# A minibinder against ChrR

The starting design was a 69-residue minibinder that laid two helices against ChrR, a negative regulator of transcription from Pseudomonadota.

Target sequence: MTEGKSWDVDLDAALTPNGRDWQPFREGIEVSWIYRAENGGSSAAFLRYAPGATVPRHRHAGYEHILILNGSQIDDNGVHGAGTMMVSPPGTGHAVVSEEGCVVLAVWEKPVEFL

Starting binder sequence: SAKEQARELIEHYQRRADQARRALERMERGGEPNDTPAARERLRAEMAIYNGLVSFTRTRARRKGIPLN

The predicted pose of the binder on its target:
Amino acid sequence: MTEGKSWDVDLDAALTPNGRDWQPFREGIEVSWIYRAENGGSSAAFLRYAPGATVPRHRHAGYEHILILNGSQIDDNGVHGAGTMMVSPPGTGHAVVSEEGCVVLAVWEKPVEFL
Amino acid sequence: SAKEQARELIEHYQRRADQARRALERMERGGEPNDTPAARERLRAEMAIYNGLVSFTRTRARRKGIPLN
Repeated sequence: MTEGKSWDVDLDAALTPNGRDWQPFREGIEVSWIYRAENGGSSAAFLRYAPGATVPRHRHAGYEHILILNGSQIDDNGVHGAGTMMVSPPGTGHAVVSEEGCVVLAVWEKPVEFL
Repeated sequence: SAKEQARELIEHYQRRADQARRALERMERGGEPNDTPAARERLRAEMAIYNGLVSFTRTRARRKGIPLN
């Protein structure tokens, strides 16, 4: 019936308790990799933030695209809720906190650098 | 503008998908030293992600009343 789709990543699985395999990423944050380059290349993953989790200030060596699937994140530009696509061009930097927790799709064209 | 930002994102995502597709095509022609099953799988996933981001961006623009093309 259904042939292969150009988009076969199941977003609902990331929002379902046992829908994907999660592993530690940072304090309060788990990751479920979609693809991961080894030597500083591009990666994509789902990230799951516990309430209160933070990411310290970091710099984007390449584009970072964050689609918020559930919950919200707070950064220098305000509060970003579900359905927001946050695009961070190369050379930008920010710190993030998720007071209520969130699940996001993250696409990194290059690894981020912590300051 | 919102229209210009959506167009720029779509073009960027299309370029990234094309880069992954061309890399797969080079592997299929043979002789690439980094041609592994894992590398091909990564490129297919990368292509799927960027193609999906094109579709997502177009759908979101339509829902917001932003005509593209």

On the binder's first helix, Leu9 rested against target Val87, Tyr13 hydrogen-bonded to target His65, and His12 and Arg16 met target Glu109. On its second helix, Arg42, Ala45, Glu46 and Ile49 gathered around target Tyr35, with Glu46 also hydrogen-bonding to target Ser42. Further along, binder Tyr50 reached target Val107 and Glu109, binder Phe56 covered target Leu67 and Met85, and binder Arg60 bonded to the backbone of target Gly83.

All structures and shifts in binding described here were computed, and none was measured at the bench. Each trial changed the running best, initially the starting design, and was compared with it.

## The second helix and the surface around target Tyr35

What binder Leu53→Trp did in trial 1, basically, was reduce predicted binding sharply. Leucine had only grazed target Trp7, Met85 and Val107, and with tryptophan the binder could not be placed reliably. The large indole may not have fitted, despite the hydrophobic surroundings. Leu53 stayed.

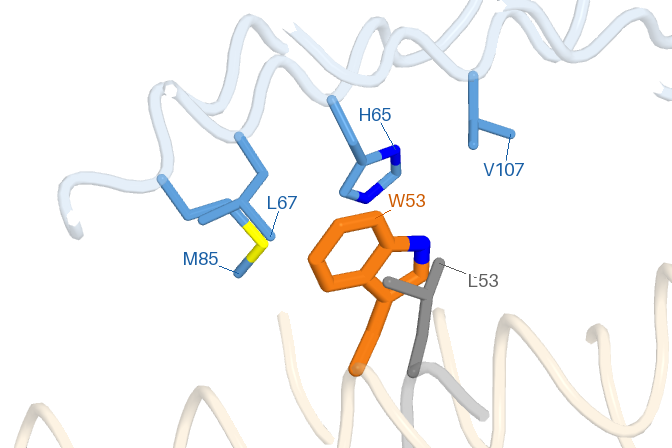
Binder Leu53→Trp near target His65, Leu67, Met85 and Val107, with the old side chain gray, the new one orange and target residues blue. Only one of the repeated predictions is pictured each time, with dashes for its possible hydrogen bonds; some don't hold up in repeat predictions, and the text doesn't count them.

Judged against the running best, binder Glu46→Phe in trial 2 conferred greatly diminished predicted binding. Glutamate had lain against target Tyr35 and hydrogen-bonded to target Ser42, while the variant had no dependable modelled position. A rigid, nonpolar ring may have been a poor substitute for a flexible chain with a polar tip, and it was dropped.

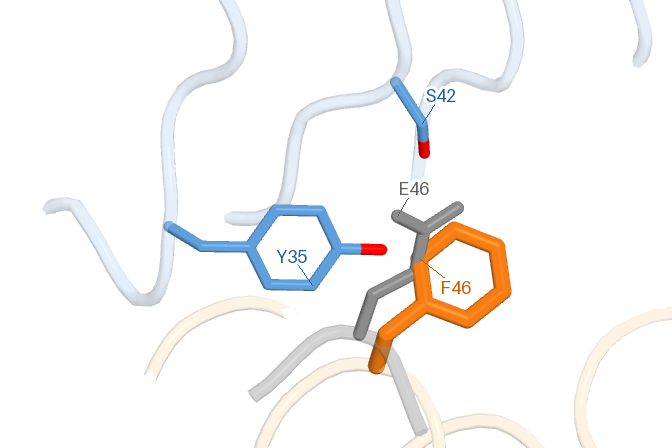
Binder Glu46→Phe beside target Tyr35 and Ser42.

In trial 3, binder Arg42→Met kept predicted binding about steady. Methionine preserved arginine's contacts with target Tyr35 and Ala37 and added target Arg36. The positive charge therefore seemed dispensable, but the extra contact brought no clear benefit, and Arg42 remained.

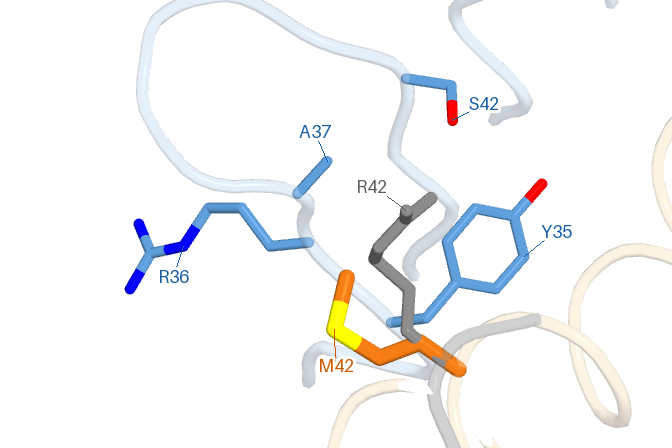
Binder Arg42→Met with target Tyr35, Arg36, Ala37 and Ser42.

For the binder Glu46→Ile variant in trial 4, the computed strength of binding shrank. Isoleucine could not reproduce glutamate's hydrogen bond to target Ser42, and the docking was too uncertain to show whether it still met target Tyr35. The running best stood.

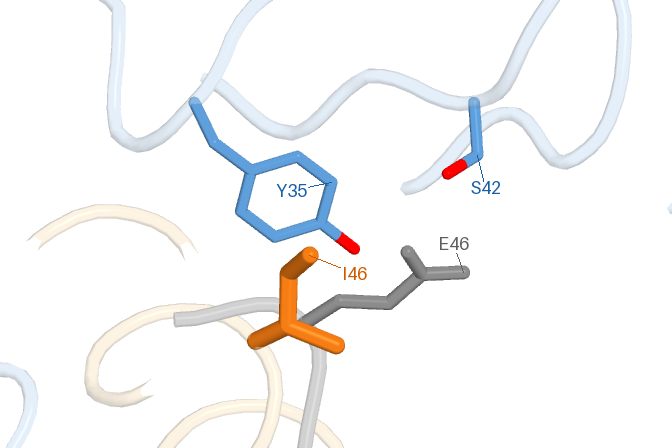
Binder Glu46→Ile next to target Tyr35 and Ser42.

The predicted affinity of the binder Arg42→Tyr variant in trial 5, set against the running best, came out ahead. Tyrosine kept target Tyr35 and Ala37, added target Arg36 and hydrogen-bonded to the backbone of target Ser42, although binder Glu46 lost its own bond to that serine. Methionine had also reached Arg36, so the gain more plausibly came from the flat ring or the new bond. Tyr42 was carried forward.

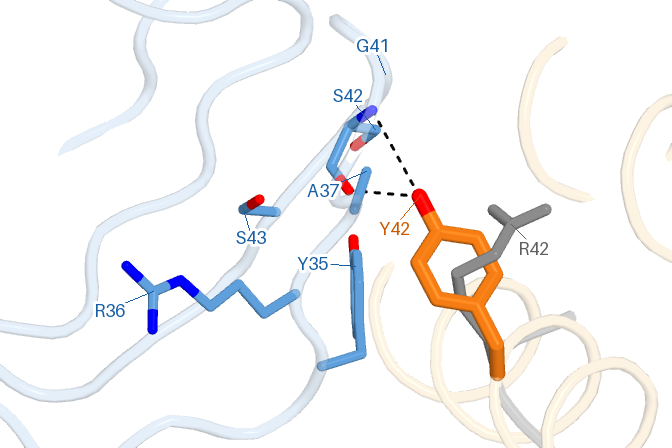
Binder Arg42→Tyr among target Tyr35, Arg36, Ala37, Gly41, Ser42 and Ser43.

In trial 6, binder Leu53→Val together with Arg63→Trp likely made a far looser binder in the prediction. Leu53 had brushed target Met85 and Val107, while Arg63 had no consistent partner. The variant could not be docked with any certainty. Valine is shorter than leucine and less suited to a helix, but the loss could not be assigned to either change, and both were discarded.

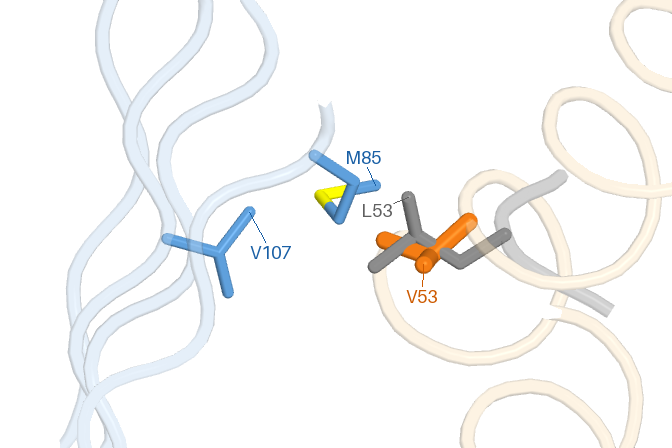
Binder Leu53→Val near target Met85 and Val107.

What binder Glu46→Ile did in trial 7, now alongside Tyr42, was reduce predicted binding. Isoleucine touched target Tyr35 as glutamate had, but binder Tyr42 lost contact with target Arg36. The running best already lacked the bond from Glu46 to target Ser42, so losing it could not explain this result. A branched, nonpolar side chain may simply have suited the spot less well, and Glu46 stayed.

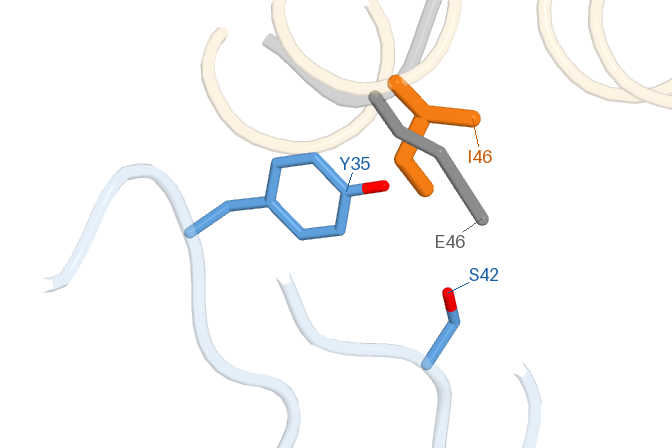
Binder Glu46→Ile shown with target Tyr35 and Ser42.

Compared with the running best, binder Tyr42→Phe in trial 8 conferred no real change in predicted binding. The ring still met target Tyr35, Arg36 and Ala37, but the backbone hydrogen bond to target Ser42 went with the hydroxyl. Binder Glu46 regained its bond to that serine, and binder Tyr50 stopped leaning on target Glu109. The ring thus appeared to matter more than the hydroxyl, though Glu46 may have compensated. Tyr42 was retained.

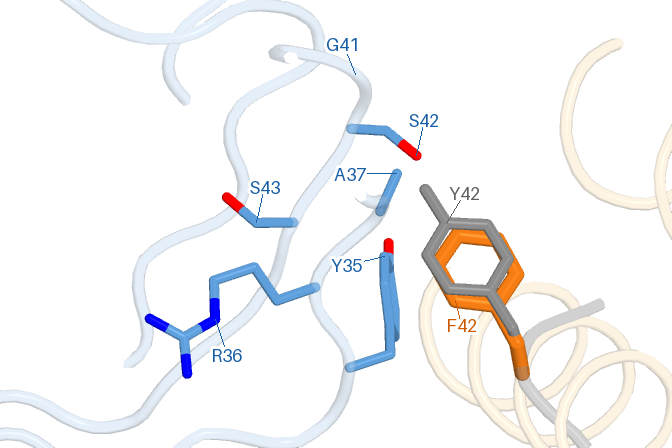
Binder Tyr42→Phe among target Tyr35, Arg36, Ala37, Gly41, Ser42 and Ser43.

## The middle of the second helix

In trial 9, binder Gly52→Trp raised predicted binding. Glycine had made only glancing contact with target Trp7, whereas tryptophan settled against target Val9, Leu11, Leu67 and Leu105. The indole probably filled a hydrophobic hollow that glycine left empty, and replacing glycine may also have steadied the helix. Trp52 joined the running best.

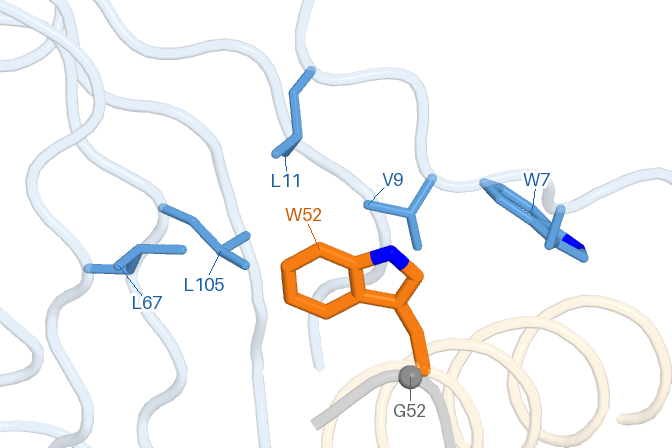
Binder Gly52→Trp with target Trp7, Val9, Leu11, Leu67 and Leu105.

For the binder Glu46→Lys variant in trial 10, the modelled strength of binding shrank greatly. Lysine still lay against target Tyr35, and binder Tyr42 gained a hydrogen bond to target Ser42. However, binder Tyr50 came away from target Val107, and binder Trp52 from target Val9 and Leu11. The longer, oppositely charged side chain may have shifted the helix, and it was not kept.

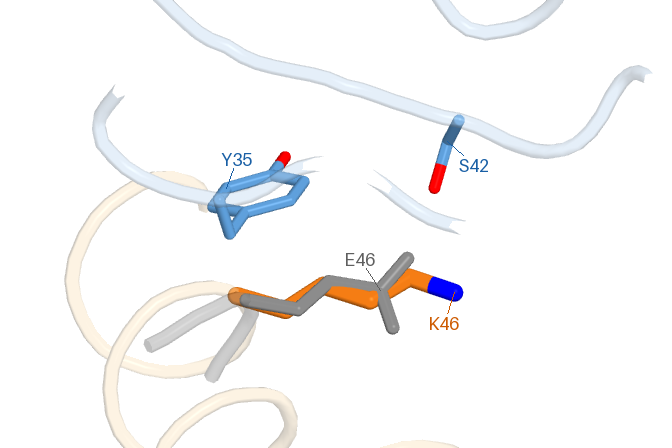
Binder Glu46→Lys beside target Tyr35 and Ser42.

The expected affinity of the binder Glu46→Leu variant in trial 11 came out far behind that of the running best. Glutamate's contact with target Tyr35 gave way to a complex with no trustworthy arrangement. Leucine favors helices, so poor helix formation was an unlikely common cause of the losses here. A need for a polar tip without positive charge fitted them better, and Glu46 remained.

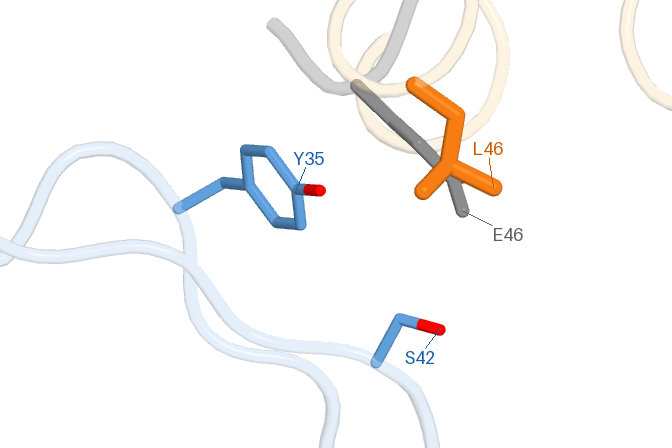
Binder Glu46→Leu beside target Tyr35 and Ser42.

## The first helix at target His65

In trial 12, binder Tyr13→Phe likely made a tighter binder, according to the prediction. Phenylalanine gave up the hydrogen bond to target His65 but stayed against that residue and reached target Met85. Binder Arg16 formed a salt bridge with target Glu109, while binder Tyr50 lost its hydrogen bond to that glutamate and binder Leu9 drew back from target Val87. A wholly nonpolar ring probably suited the neighboring methionine better, and Phe13 was carried forward.

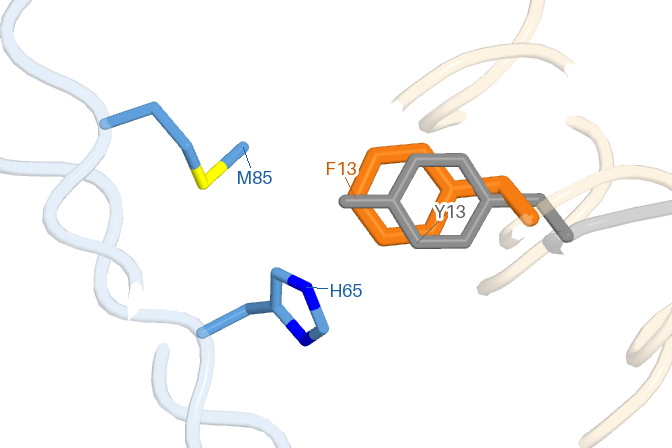
Binder Tyr13→Phe with target His65 and Met85.

## The second helix and the loop before it

What binder Glu46→Gln and Ile49→Val did together in trial 13 was boost predicted binding. Glutamine kept the contact with target Tyr35, and valine, like isoleucine, sat against target Ile34 and Tyr35. Binder Glu41 gained a hydrogen bond to target Trp7. Glutamine preserved glutamate's shape and polarity, and the smaller valine may have let the helix settle differently, but neither change was tested alone. Both were adopted.

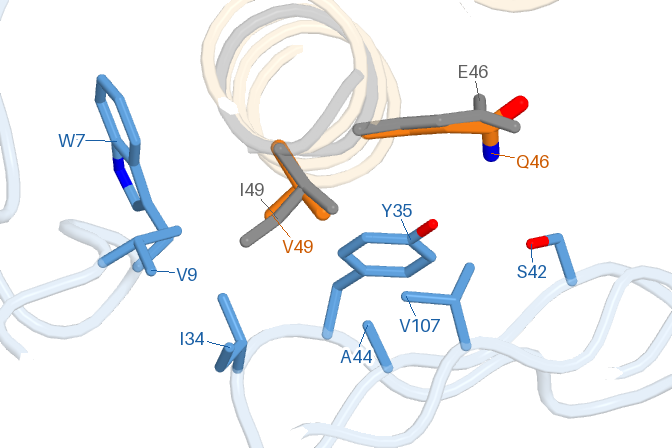
Binder Glu46→Gln and Ile49→Val with target Trp7, Val9, Ile34, Tyr35, Ser42, Ala44 and Val107.

Judged against the running best, binder Asn34→Glu in trial 14 conferred essentially no change in predicted binding. Neither side chain at this loop position engaged the target consistently, so the added charge presumably had little to act on. Asn34 stayed.

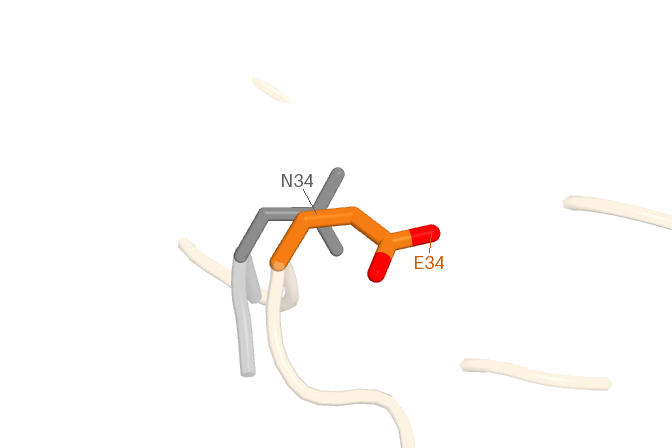
Binder Asn34→Glu, with no target residue close enough to be drawn.

## The hydrophobic faces of both helices

In trial 15, binder Leu9→Phe with Phe13→Leu lowered predicted binding. Leu9 had skimmed target His65, Met85 and Val87, whereas Phe9 found no lasting partner. Leu13 kept target His65 but lost target Met85. On the second helix, binder Arg44 met target Trp7 and binder Val49 added target Ala44 and Val107, while binder Glu41 lost its bond to that tryptophan. Removing the ring at position 13 may have been costly, but the pair could not be separated, and neither was kept.

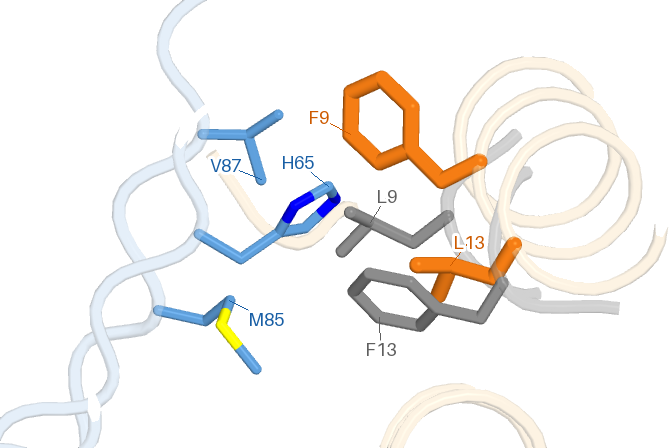
Binder Leu9→Phe and Phe13→Leu with target His65, Met85 and Val87.

For the binder Trp52→Tyr variant in trial 16, the predicted strength of binding persisted. Like tryptophan, tyrosine met target Val9, Leu11, Leu67 and Leu105, suggesting that either ring could fill the hollow. Binder Val49 gained contact with target Ala44, binder Phe56 with target Met85, and binder Tyr50 bonded to target Glu109, all without clear benefit. Trp52 was retained.

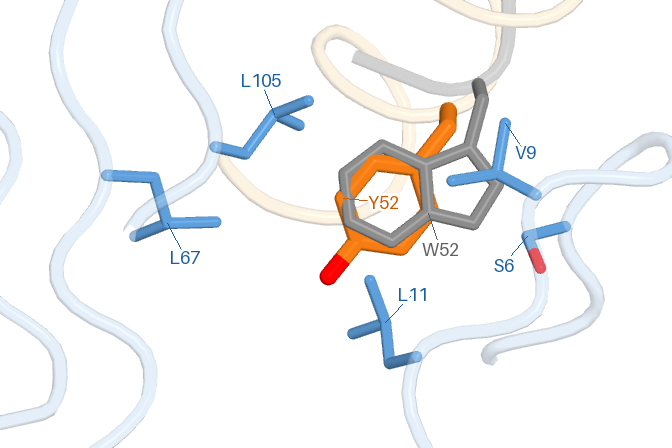
Binder Trp52→Tyr with target Ser6, Val9, Leu11, Leu67 and Leu105.

## The overall interface

The best design was the one from trial 13, carrying Tyr13→Phe, Arg42→Tyr, Glu46→Gln, Ile49→Val and Gly52→Trp. It was predicted to bind far better than the starting design, and its interface was modelled with confidence.

Final binder sequence: SAKEQARELIEHFQRRADQARRALERMERGGEPNDTPAAREYLRAQMAVYNWLVSFTRTRARRKGIPLN

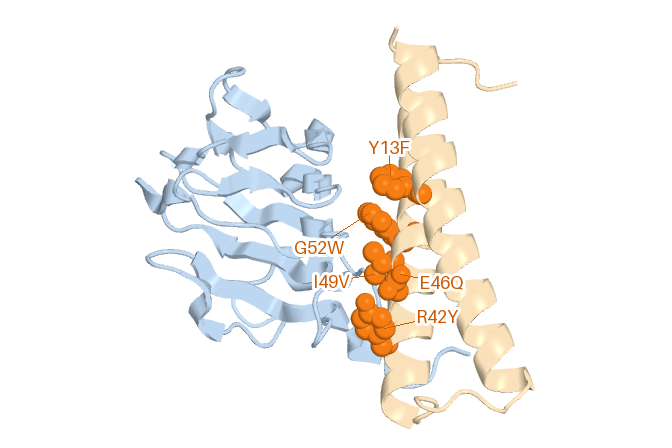
The whole final complex, with the target pale blue, the binder pale orange and side chains that differ from the start as orange spheres.

The predictions favored aromatic side chains at three binder positions: tryptophan or tyrosine at 52, against target Val9, Leu11, Leu67 and Leu105; tyrosine or phenylalanine at 42, over target Tyr35, Arg36 and Ala37; and phenylalanine at 13, beside target His65 and Met85. Near target Ile34 and Tyr35, they favored glutamine at 46 paired with valine at 49.

Polar contacts completed the modelled interface, though their contributions were not isolated. Binder His12 and Arg16 engaged target Glu109, binder Glu41 bonded to target Trp7, and binder Arg60 held the backbone of target Gly83.

The predictions disfavored nonpolar residues and lysine at binder position 46, tryptophan at 53, and the pairings of Val53 with Trp63 and Phe9 with Leu13. Overall, they favored rings where the target had room for them, leucine left in place at 53, and glutamate or glutamine at 46 beside target Tyr35.